Side-chain recognition in a minibinder against Hin recombinase

Target, Hin recombinase from an unclassified Rhodococcus (possibly one domain of the protein): MATLEHPAPPPKTSRACPSCGHEPATRSEAAHQRADLAVSWLYLDSEVPGVIIARHHCRSCQPEEPAVDVACTVCGDGPILVGELAIGAATNSAPPEPVQRWLTEEGWQMEPTLLCPDHA

Starting minibinder, 89 residues: QKRRPFVIKATIEIGGEIFRFDDGDDDPYRPPPGKKITKTFKIPGEDVTITREVESDSPDYDQRFQTATLVIEKIVFRFVRKWLKKKKQ

Folding the sequences together gives this model.
């Protein structure tokens, strides 16, 4: 029986969290951190209008701001919207236009339903 | 946030095989949690059952609990998606 670790044998060490620098202490913690870091958190750039910044967070530094799920209709995978993007998505029951552009550039299908690149 | 106020567990059963995600996997003596929520669901059309358990040391800590629930759902679905994709190849 396997944990949620990646099945391929990884390198013996794990990368530090790119946002806060946390380094995992055990092989099990490293596997969990790799899974956490695979999730993209989308922020609106405060300096360049309409620009999306994608960040990755370990369990120690995940934001406490409002967050909204963007999920493939088939598999549920997708980024998490943070702050203004989350509020806008909740208000309109749809991703904001900058998020729609980001999704399209990443290979998502928006119509007739939201599908990730693997299901588009 | 320096400390996680909760422990996250998920068990995924695919075709009789069981896969576990457990933040406290390395600590057999961790203290009991203050609140435990368990949810189970099946993915329609697939032989996949997902059971989730999130433990909190506070019954009133809903904001961080809700965020943690969202994160664990993404992790579990990404694992299942990768597994299903591998099967189709």
């Amino acid at each position: 029986m396997a944990t949620l670790e990646h099945p391929a044998p990884p390198p013996k060490t794990s990368r530090a969290c790119p946002s806060c620098g946390h380094e995992p202490a055990t092989r099990s913690e490293a596997a969990h951190q790799r899974a956490d870091l695979a999730v993209s958190w989308l922020y609106l750039d405060s300096e360049v209008p309409g620009v999306i910044i994608a960040r990755h967070h370990c369990r120690s530094c995940q934001p406490e701001e409002p967050a909204v799920d963007v999920a493939c209709t088939v598999c549920g995978d997708g980024p998490i919207l943070v702050g203004e993007l989350a509020i806008g998505a909740a208000t309109n029951s749809a991703p904001p236009e900058p998020v729609q552009r980001w999704l399209t550039e990443e290979g998502w299908q928006m119509e007739p339903t939201l599908l990730c690149p693997d299901h588009a | 946030q320096k400390r996680r106020p909760f422990v996250i567990k998920a068990t995924i059963e695919i075709g009789g095989e069981i896969f576990r995600f457990d933040d406290g996997d390395d600590d057999p003596y961790r203290p009991p949690p203050g609140k435990k929520i368990t949810k189970t669901f099946k993915i329609p059309g697939e032989d996949v059952t997902i059971t989730r358990e999130v433990e909190s040391d506070s019954p009133d800590y809903d904001q961080r609990f809700q965020t943690a629930t969202l994160v664990i759902e993404k992790i579990v679905f990404r694992f299942v998606r990768k597994w299903l994709k591998k099967k189709k190849q």

The site combined nonpolar surface, around the target's Trp41 and Ile80, with exposed charges: Asp69, Asp77 and Asp118 in one region and Arg59 in another. The binder laid its helix across the nonpolar and acidic parts, while its second strand ran beside the target's Arg59. All structures and outcomes here were computational predictions, and actual binding may differ. Each round was compared with the best design up to that point, the incumbent.

Round 1. Changing aspartate 23 to tyrosine and arginine 81 to lysine ranked the design higher, and it became the incumbent. On the binder's second strand, Tyr23 exchanged a salt bridge with the target's Arg59 for packing against that residue and a hydrogen bond to Gln62. On the helix, Lys81 preserved the salt bridges to the target's Asp77 and Asp118. The whole pose also shifted, so neither replacement could be credited alone.

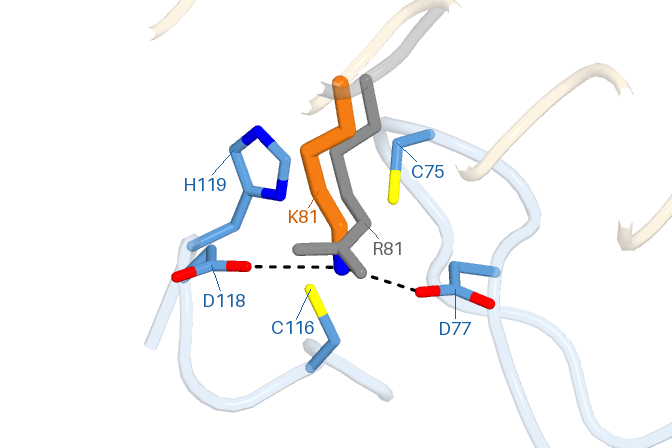
Arginine 81 to lysine near the target's Cys75, Asp77 and Asp118, with the old side chain gray, the new one orange and target residues blue. The close-ups each come from a single predicted structure, whose polar contacts are dashed; the text goes by what most predictions agree on, which may be fewer bonds.

Round 2. Phenylalanine 41 to valine, together with lysine 81 to arginine, ranked lower. Arg81 retained both salt bridges but packed against the target's Cys75 instead of the two aspartates. Binder position 41, on the third strand, had no stable target contact in either form. The smaller valine may have weakened the binder's own packing, but the two effects could not be separated.

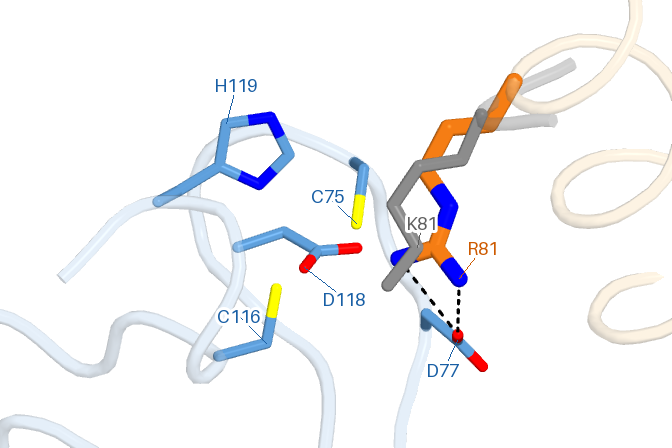
Lysine 81 to arginine beside the target's Cys75, Asp77 and Asp118.

Round 3. The pairing of phenylalanine 19 to leucine with glutamate 73 to tyrosine ranked below the incumbent. The helix's Glu73 had lain near the like charge of the target's Asp69, and removing it might have been expected to help. Neither new side chain held a steady contact with the target, however, and the interface did not explain the decline.

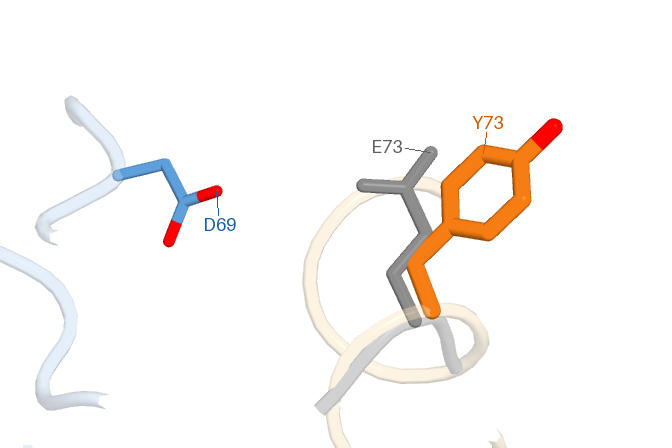
Glutamate 73 to tyrosine, shown with the target's Asp69.

Round 4. Isoleucine 75 to threonine lowered the ranking. From the binder's helix, Ile75 had packed against Ala35 and Asp36 in a helix of the target, whereas threonine reached only Ala35. The shorter side chain probably covered too little of this surface.

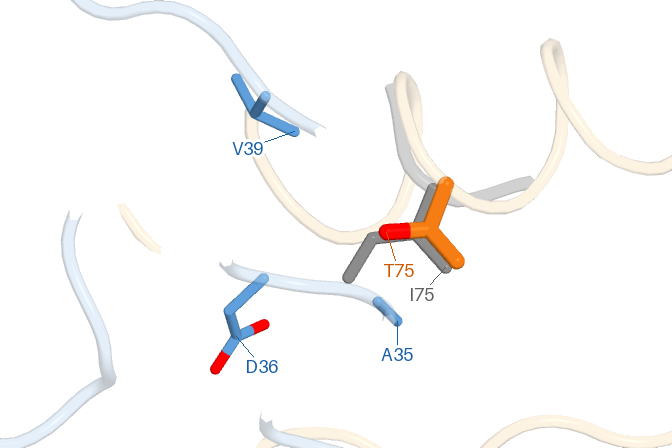
Isoleucine 75 to threonine near the target's Ala35, Asp36 and Val39.

Round 5. With arginine 78 changed to phenylalanine, the design ranked lower. This helical arginine had done two jobs, packing against the target's Ala38 and Asp77 and forming a salt bridge with the latter. Phenylalanine kept only the Ala38 contact, which suggested that nonpolar bulk was a poor substitute for a positive charge beside the carboxylate.

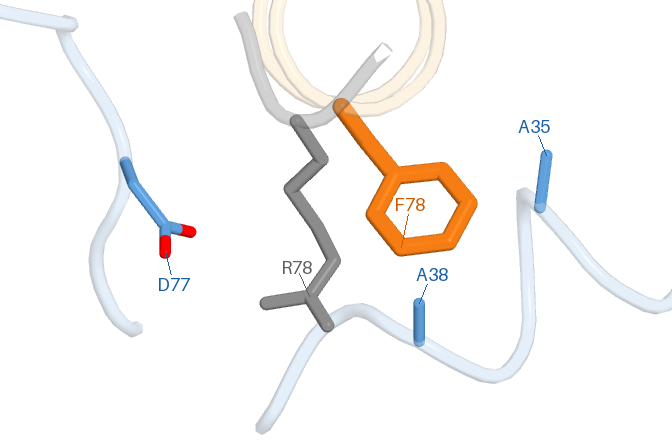
Arginine 78 to phenylalanine, with the target's Ala35, Ala38 and Asp77.

Round 6. Tyrosine 23 to isoleucine and phenylalanine 77 to leucine together ranked lower. Leu77, on the helix, packed against the target's Gly76 as phenylalanine had. Ile23 still lay against the target's Arg59 but could not hydrogen-bond to Gln62. That lost bond was a plausible cause, although the second replacement left the matter open.

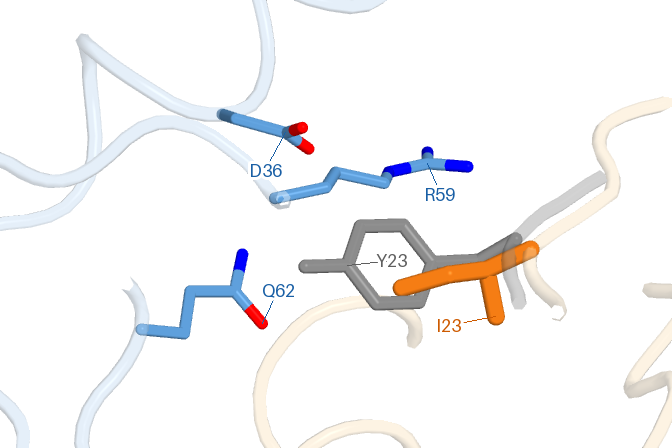
Tyrosine 23 to isoleucine among the target's Asp36, Arg59 and Gln62.

Round 7. Four replacements, arginine 3 to methionine, isoleucine 18 to proline, phenylalanine 79 to methionine and lysine 81 to phenylalanine, ranked far lower. No reliable pose emerged. The variant lacked the charges that had paired the binder's Arg3 with the target's Glu64, and its Lys81 with Asp77 and Asp118. Proline, which has no backbone amide hydrogen, may also have disrupted the second strand. Any of these could have contributed.

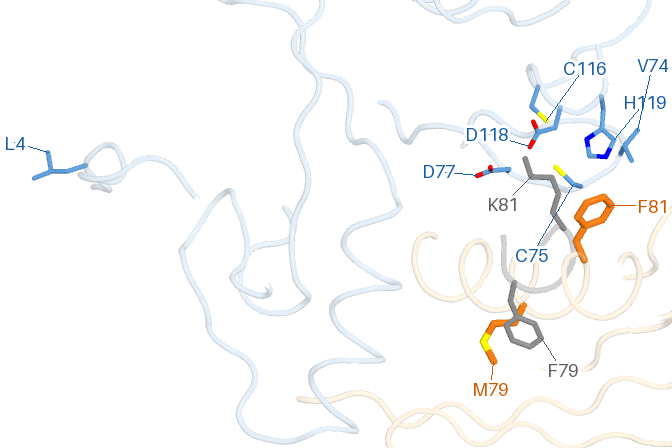
Lysine 81 to phenylalanine and phenylalanine 79 to methionine, with the target's Leu4, Cys75, Asp77 and Asp118.

Round 8. Lysine 74 to aspartate sent the design far down the ranking. From the helix, Lys74 had packed against the target's Val39, Gly78 and Ile80, formed a salt bridge with Asp69, and hydrogen-bonded to the backbone of Val70, Gly76 and Gly78. Such a cluster of oxygen atoms suits an ammonium group on a long stem. A short carboxylate would presumably be repelled there, and the model could no longer place the binder with confidence.

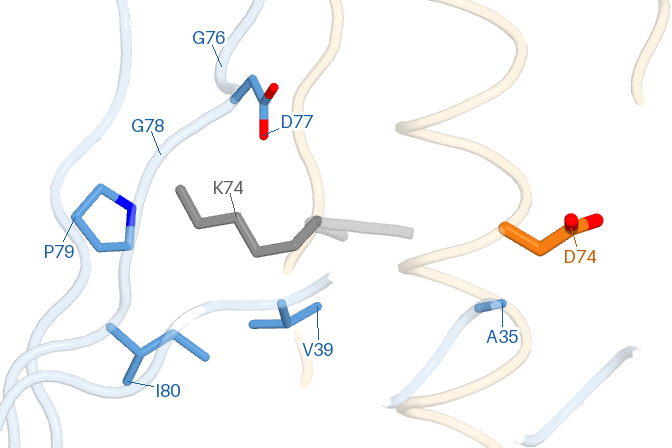
Lysine 74 to aspartate, laid onto the earlier design's pose, with the target's Val39, Gly76, Gly78 and Ile80.

Round 9. A lower ranking followed the change of tyrosine 23 to phenylalanine. The ring still packed against the target's Arg59, and the binder's Val71 picked up a contact with Gln62, but the hydrogen bond from position 23 to Gln62 disappeared. Since only a hydroxyl had been removed, this was good evidence that the polar tip mattered.

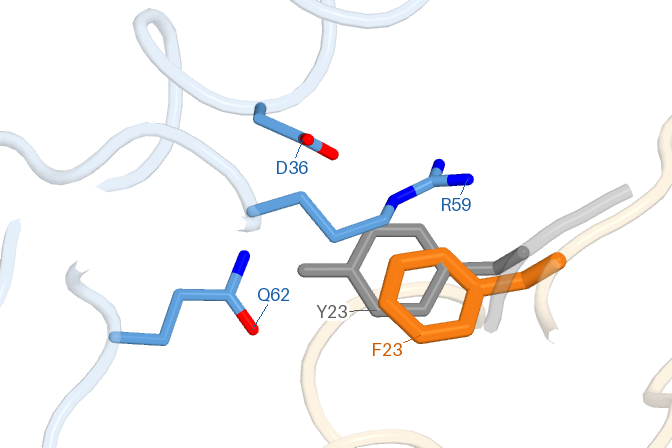
Tyrosine 23 to phenylalanine near the target's Asp36, Arg59 and Gln62.

Round 10. Isoleucine 18 to valine with aspartate 26 to glutamate left the ranking essentially unchanged, and the incumbent stayed. Strand position 18 made no lasting target contact either way. In a binder loop, the longer Glu26 approached the like charge of the target's Glu29, with no evident net cost.

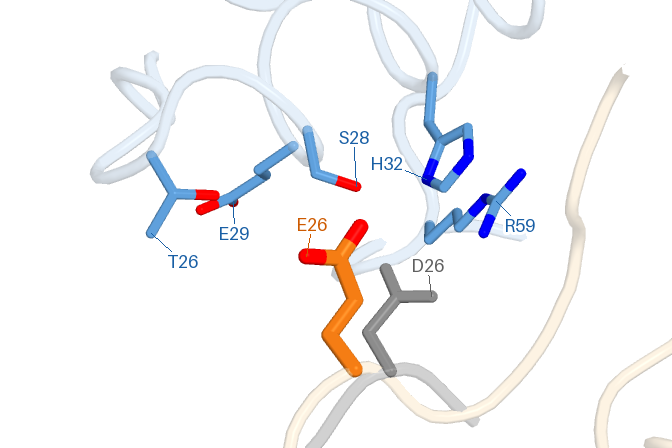
Aspartate 26 to glutamate, with the target's Glu29, His32 and Arg59.

Round 11. The variant carrying phenylalanine 79 to serine ranked lower. Neither residue at this helical position held a stable target contact, yet the interface changed elsewhere. The binder's Asp22 lost a backbone hydrogen bond to the target's Arg59, while its Tyr23 and Lys74 gained contacts with the target's Asp36 and Asp77, respectively. The ring may have supported the binder's own fold.

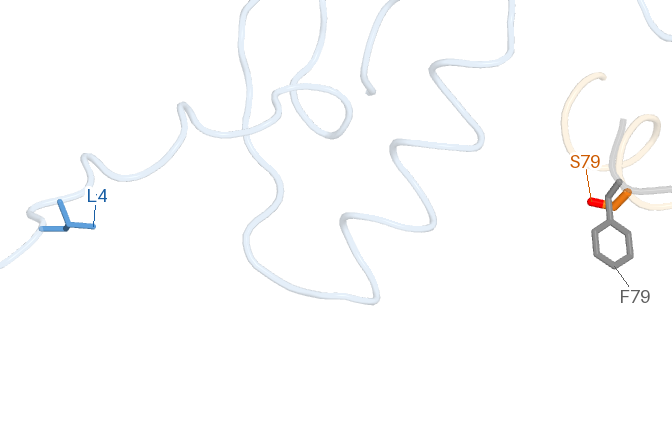
Phenylalanine 79 to serine, shown with the target's Leu4.

Round 12. Threonine 67 to isoleucine ranked higher and was carried forward. Both side chains packed from the helix against the target's Trp41, so the partner did not change. The likely gain was in fit, as a larger, wholly nonpolar side chain suits an indole ring better than one bearing a hydroxyl.

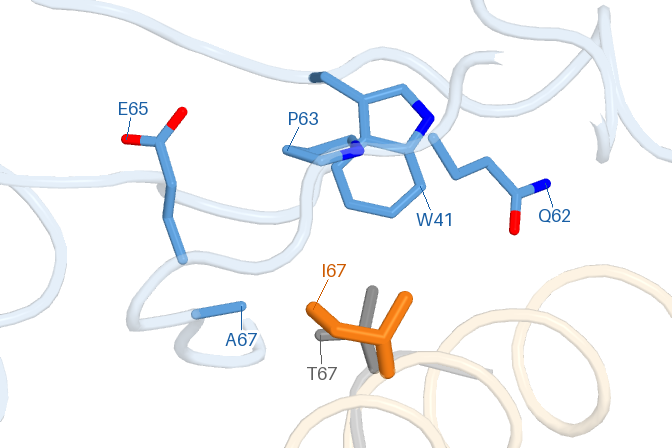
Threonine 67 to isoleucine beside the target's Trp41, Gln62 and Pro63.

Round 13. Tyrosine 23 to aspartate and isoleucine 75 to lysine ranked about level with the incumbent, which was retained. Asp23 gave up the contacts with the target's Gln62 but restored the salt bridge to Arg59. Lys75 kept the packing on the target's Ala35 and Asp36 and added a salt bridge to the latter. Elsewhere, the binder's Arg3 lost its pairing with the target's Glu64, and its Arg4 neared the like charge of Arg59. Gains and losses may have cancelled.

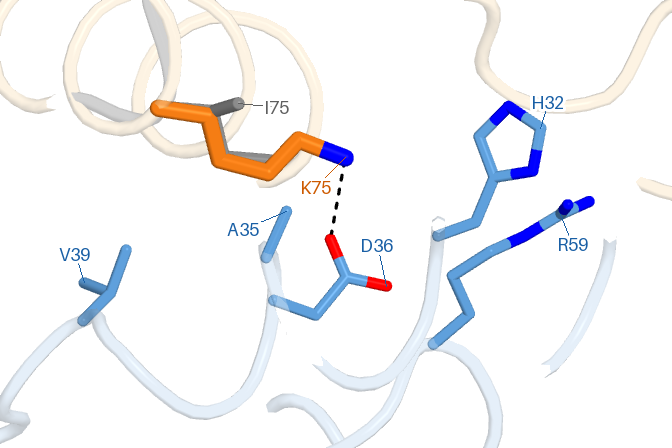
Isoleucine 75 to lysine near the target's Ala35, Asp36 and Val39.

Round 14. Arginine 4 to leucine, proline 44 to glutamate, arginine 64 to serine and phenylalanine 77 to arginine jointly ranked higher, giving a new incumbent. Two loop positions joined the interface: Leu4 packed against the target's Arg59, and Glu44 hydrogen-bonded to His119 and, backbone to backbone, to Val74. The latter bond may have used the amide hydrogen that proline lacks. On the helix, Arg77 formed a salt bridge with the target's Asp69 and a hydrogen bond to the Gly76 backbone, while Ser64, like the arginine before it, only grazed the target's Glu64. The binder's Lys2 also engaged the target's Ser60 and Glu64. No single replacement was isolated.

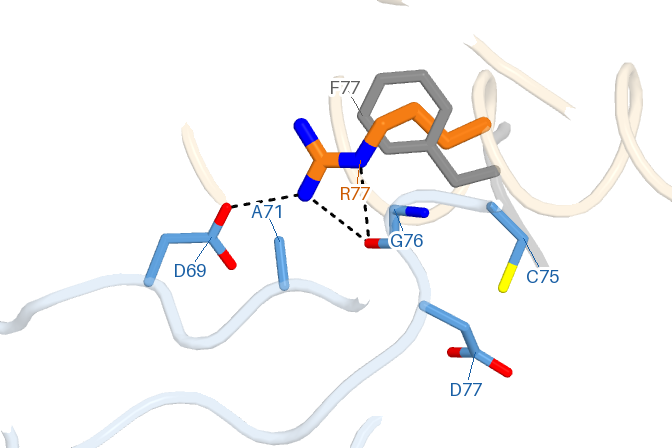
Phenylalanine 77 to arginine, with the target's Asp69, Cys75 and Gly76.

Round 15. Combining lysine 2 to tryptophan with glutamine 63 to valine produced a lower ranking. In the binder's opening loop, Trp2 packed against the target's Glu64 but lost lysine's salt bridge to it, along with backbone hydrogen bonds to Arg59 and Ser60. On the helix, Val63 no longer reached the target's Pro66. Nonpolar side chains seemed ill suited to this polar edge, though either could have been responsible.

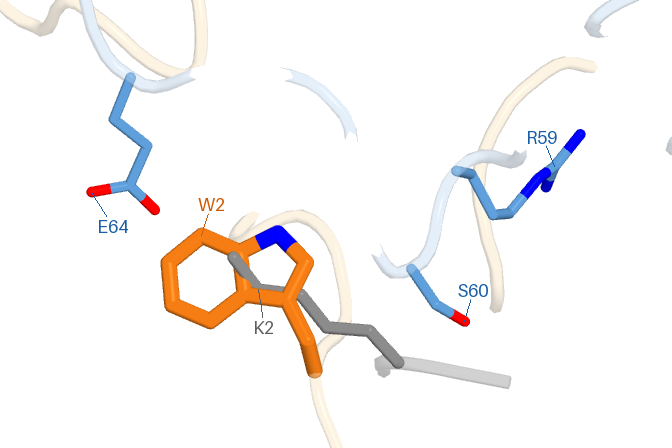
Lysine 2 to tryptophan near the target's Arg59, Ser60 and Glu64.

Round 16. The design ranked higher with lysine 42 to glutamate and alanine 68 to glycine, and both were kept. Glu42, on the third strand, only brushed the target's Val74, and the helix's Gly68 scarcely met Gln62. Elsewhere, the binder's Gln1, Leu4 and Asp22 gained contacts with the target's Ser60, Gln62 and His32, respectively, while other contacts lapsed. A small adjustment in seating was possible, but direct contacts did not account for the improvement.

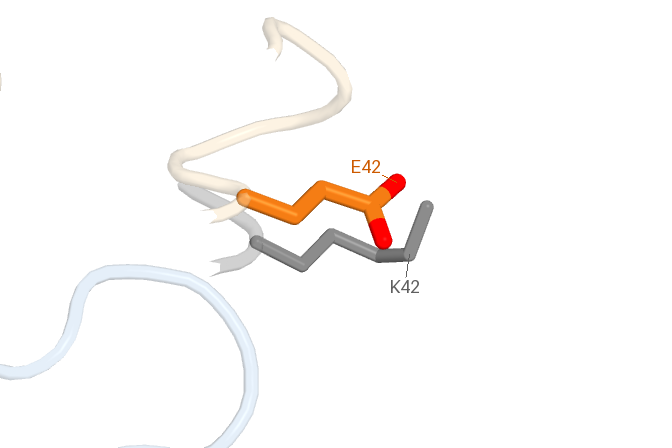
Lysine 42 to glutamate, with no target residue close enough to be drawn.

Round 17. Glutamine 63 to tyrosine, isoleucine 67 to methionine, glycine 68 to asparagine and lysine 81 to histidine ranked far below the incumbent. The pose became uncertain. All four lay on the helix, where Gln63 had contacted the target's Glu64, Glu65 and Pro66, and Ile67 had packed on Trp41 and Gln62. Histidine, shorter and mostly neutral, was unlikely to sustain the salt bridges of Lys81, but its share of the loss was unknown.

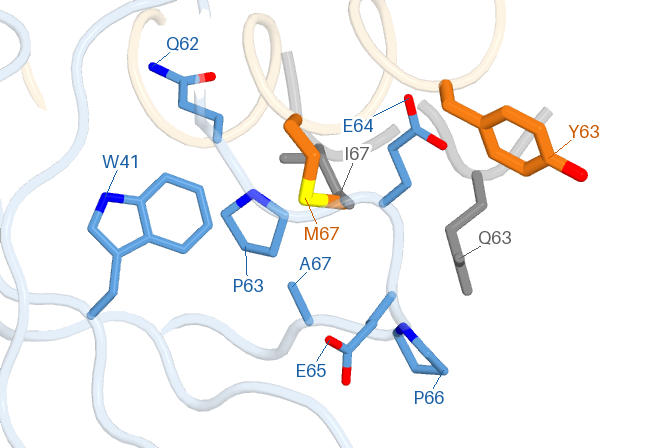
Isoleucine 67 to methionine and glutamine 63 to tyrosine, with the target's Trp41, Gln62, Glu65 and Pro66.

The best design came from round 16 and accumulated the replacements of rounds 1, 12, 14 and 16. It ranked far above the starting design, and its interface was predicted with confidence.

Final sequence: QKRLPFVIKATIEIGGEIFRFDYGDDDPYRPPPGKKITKTFEIEGEDVTITREVESDSPDYDQSFQIGTLVIEKIVRRFVKKWLKKKKQ

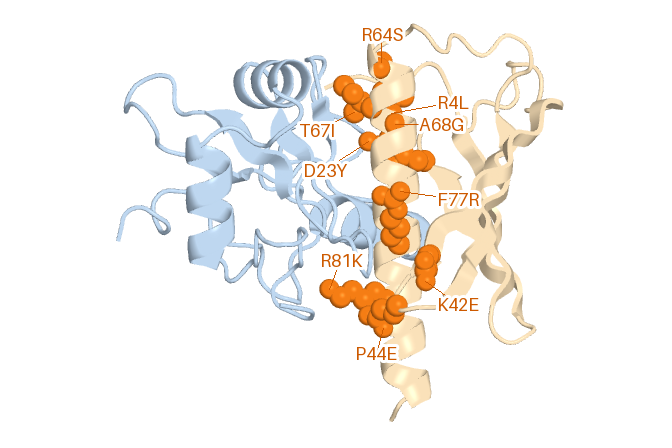
The whole final complex, with the target pale blue, the binder pale orange and side chains that differ from the start as orange spheres.

Against this target, the predictions favored a helix with a basic stretch and a nonpolar patch. Binder Lys74 supplied reach and charge for the target's Asp69 and nearby backbone oxygens. Arg78 paired with the target's Asp77, while Arg77, Lys81 and Lys85, none tested alone, completed the salt bridges to Asp69, Asp77 and Asp118. Binder Ile67 and Val71 covered the target's Trp41, Leu70 met Ile80, and position 75 did best with a side chain longer than threonine.

Beyond the helix, the predictions favored a polar group at position 23, either tyrosine reaching the target's Gln62 or, in company with Lys75, aspartate pairing with Arg59. Binder Lys2, Leu4 and Glu44 added loop contacts, though their individual worth was unresolved. The changes to avoid were an acid at 74, loss of positive charge at 78 and probably 81, a purely nonpolar residue at 23, and shrinking Phe79 to serine, even though that ring made no steady contact with the target.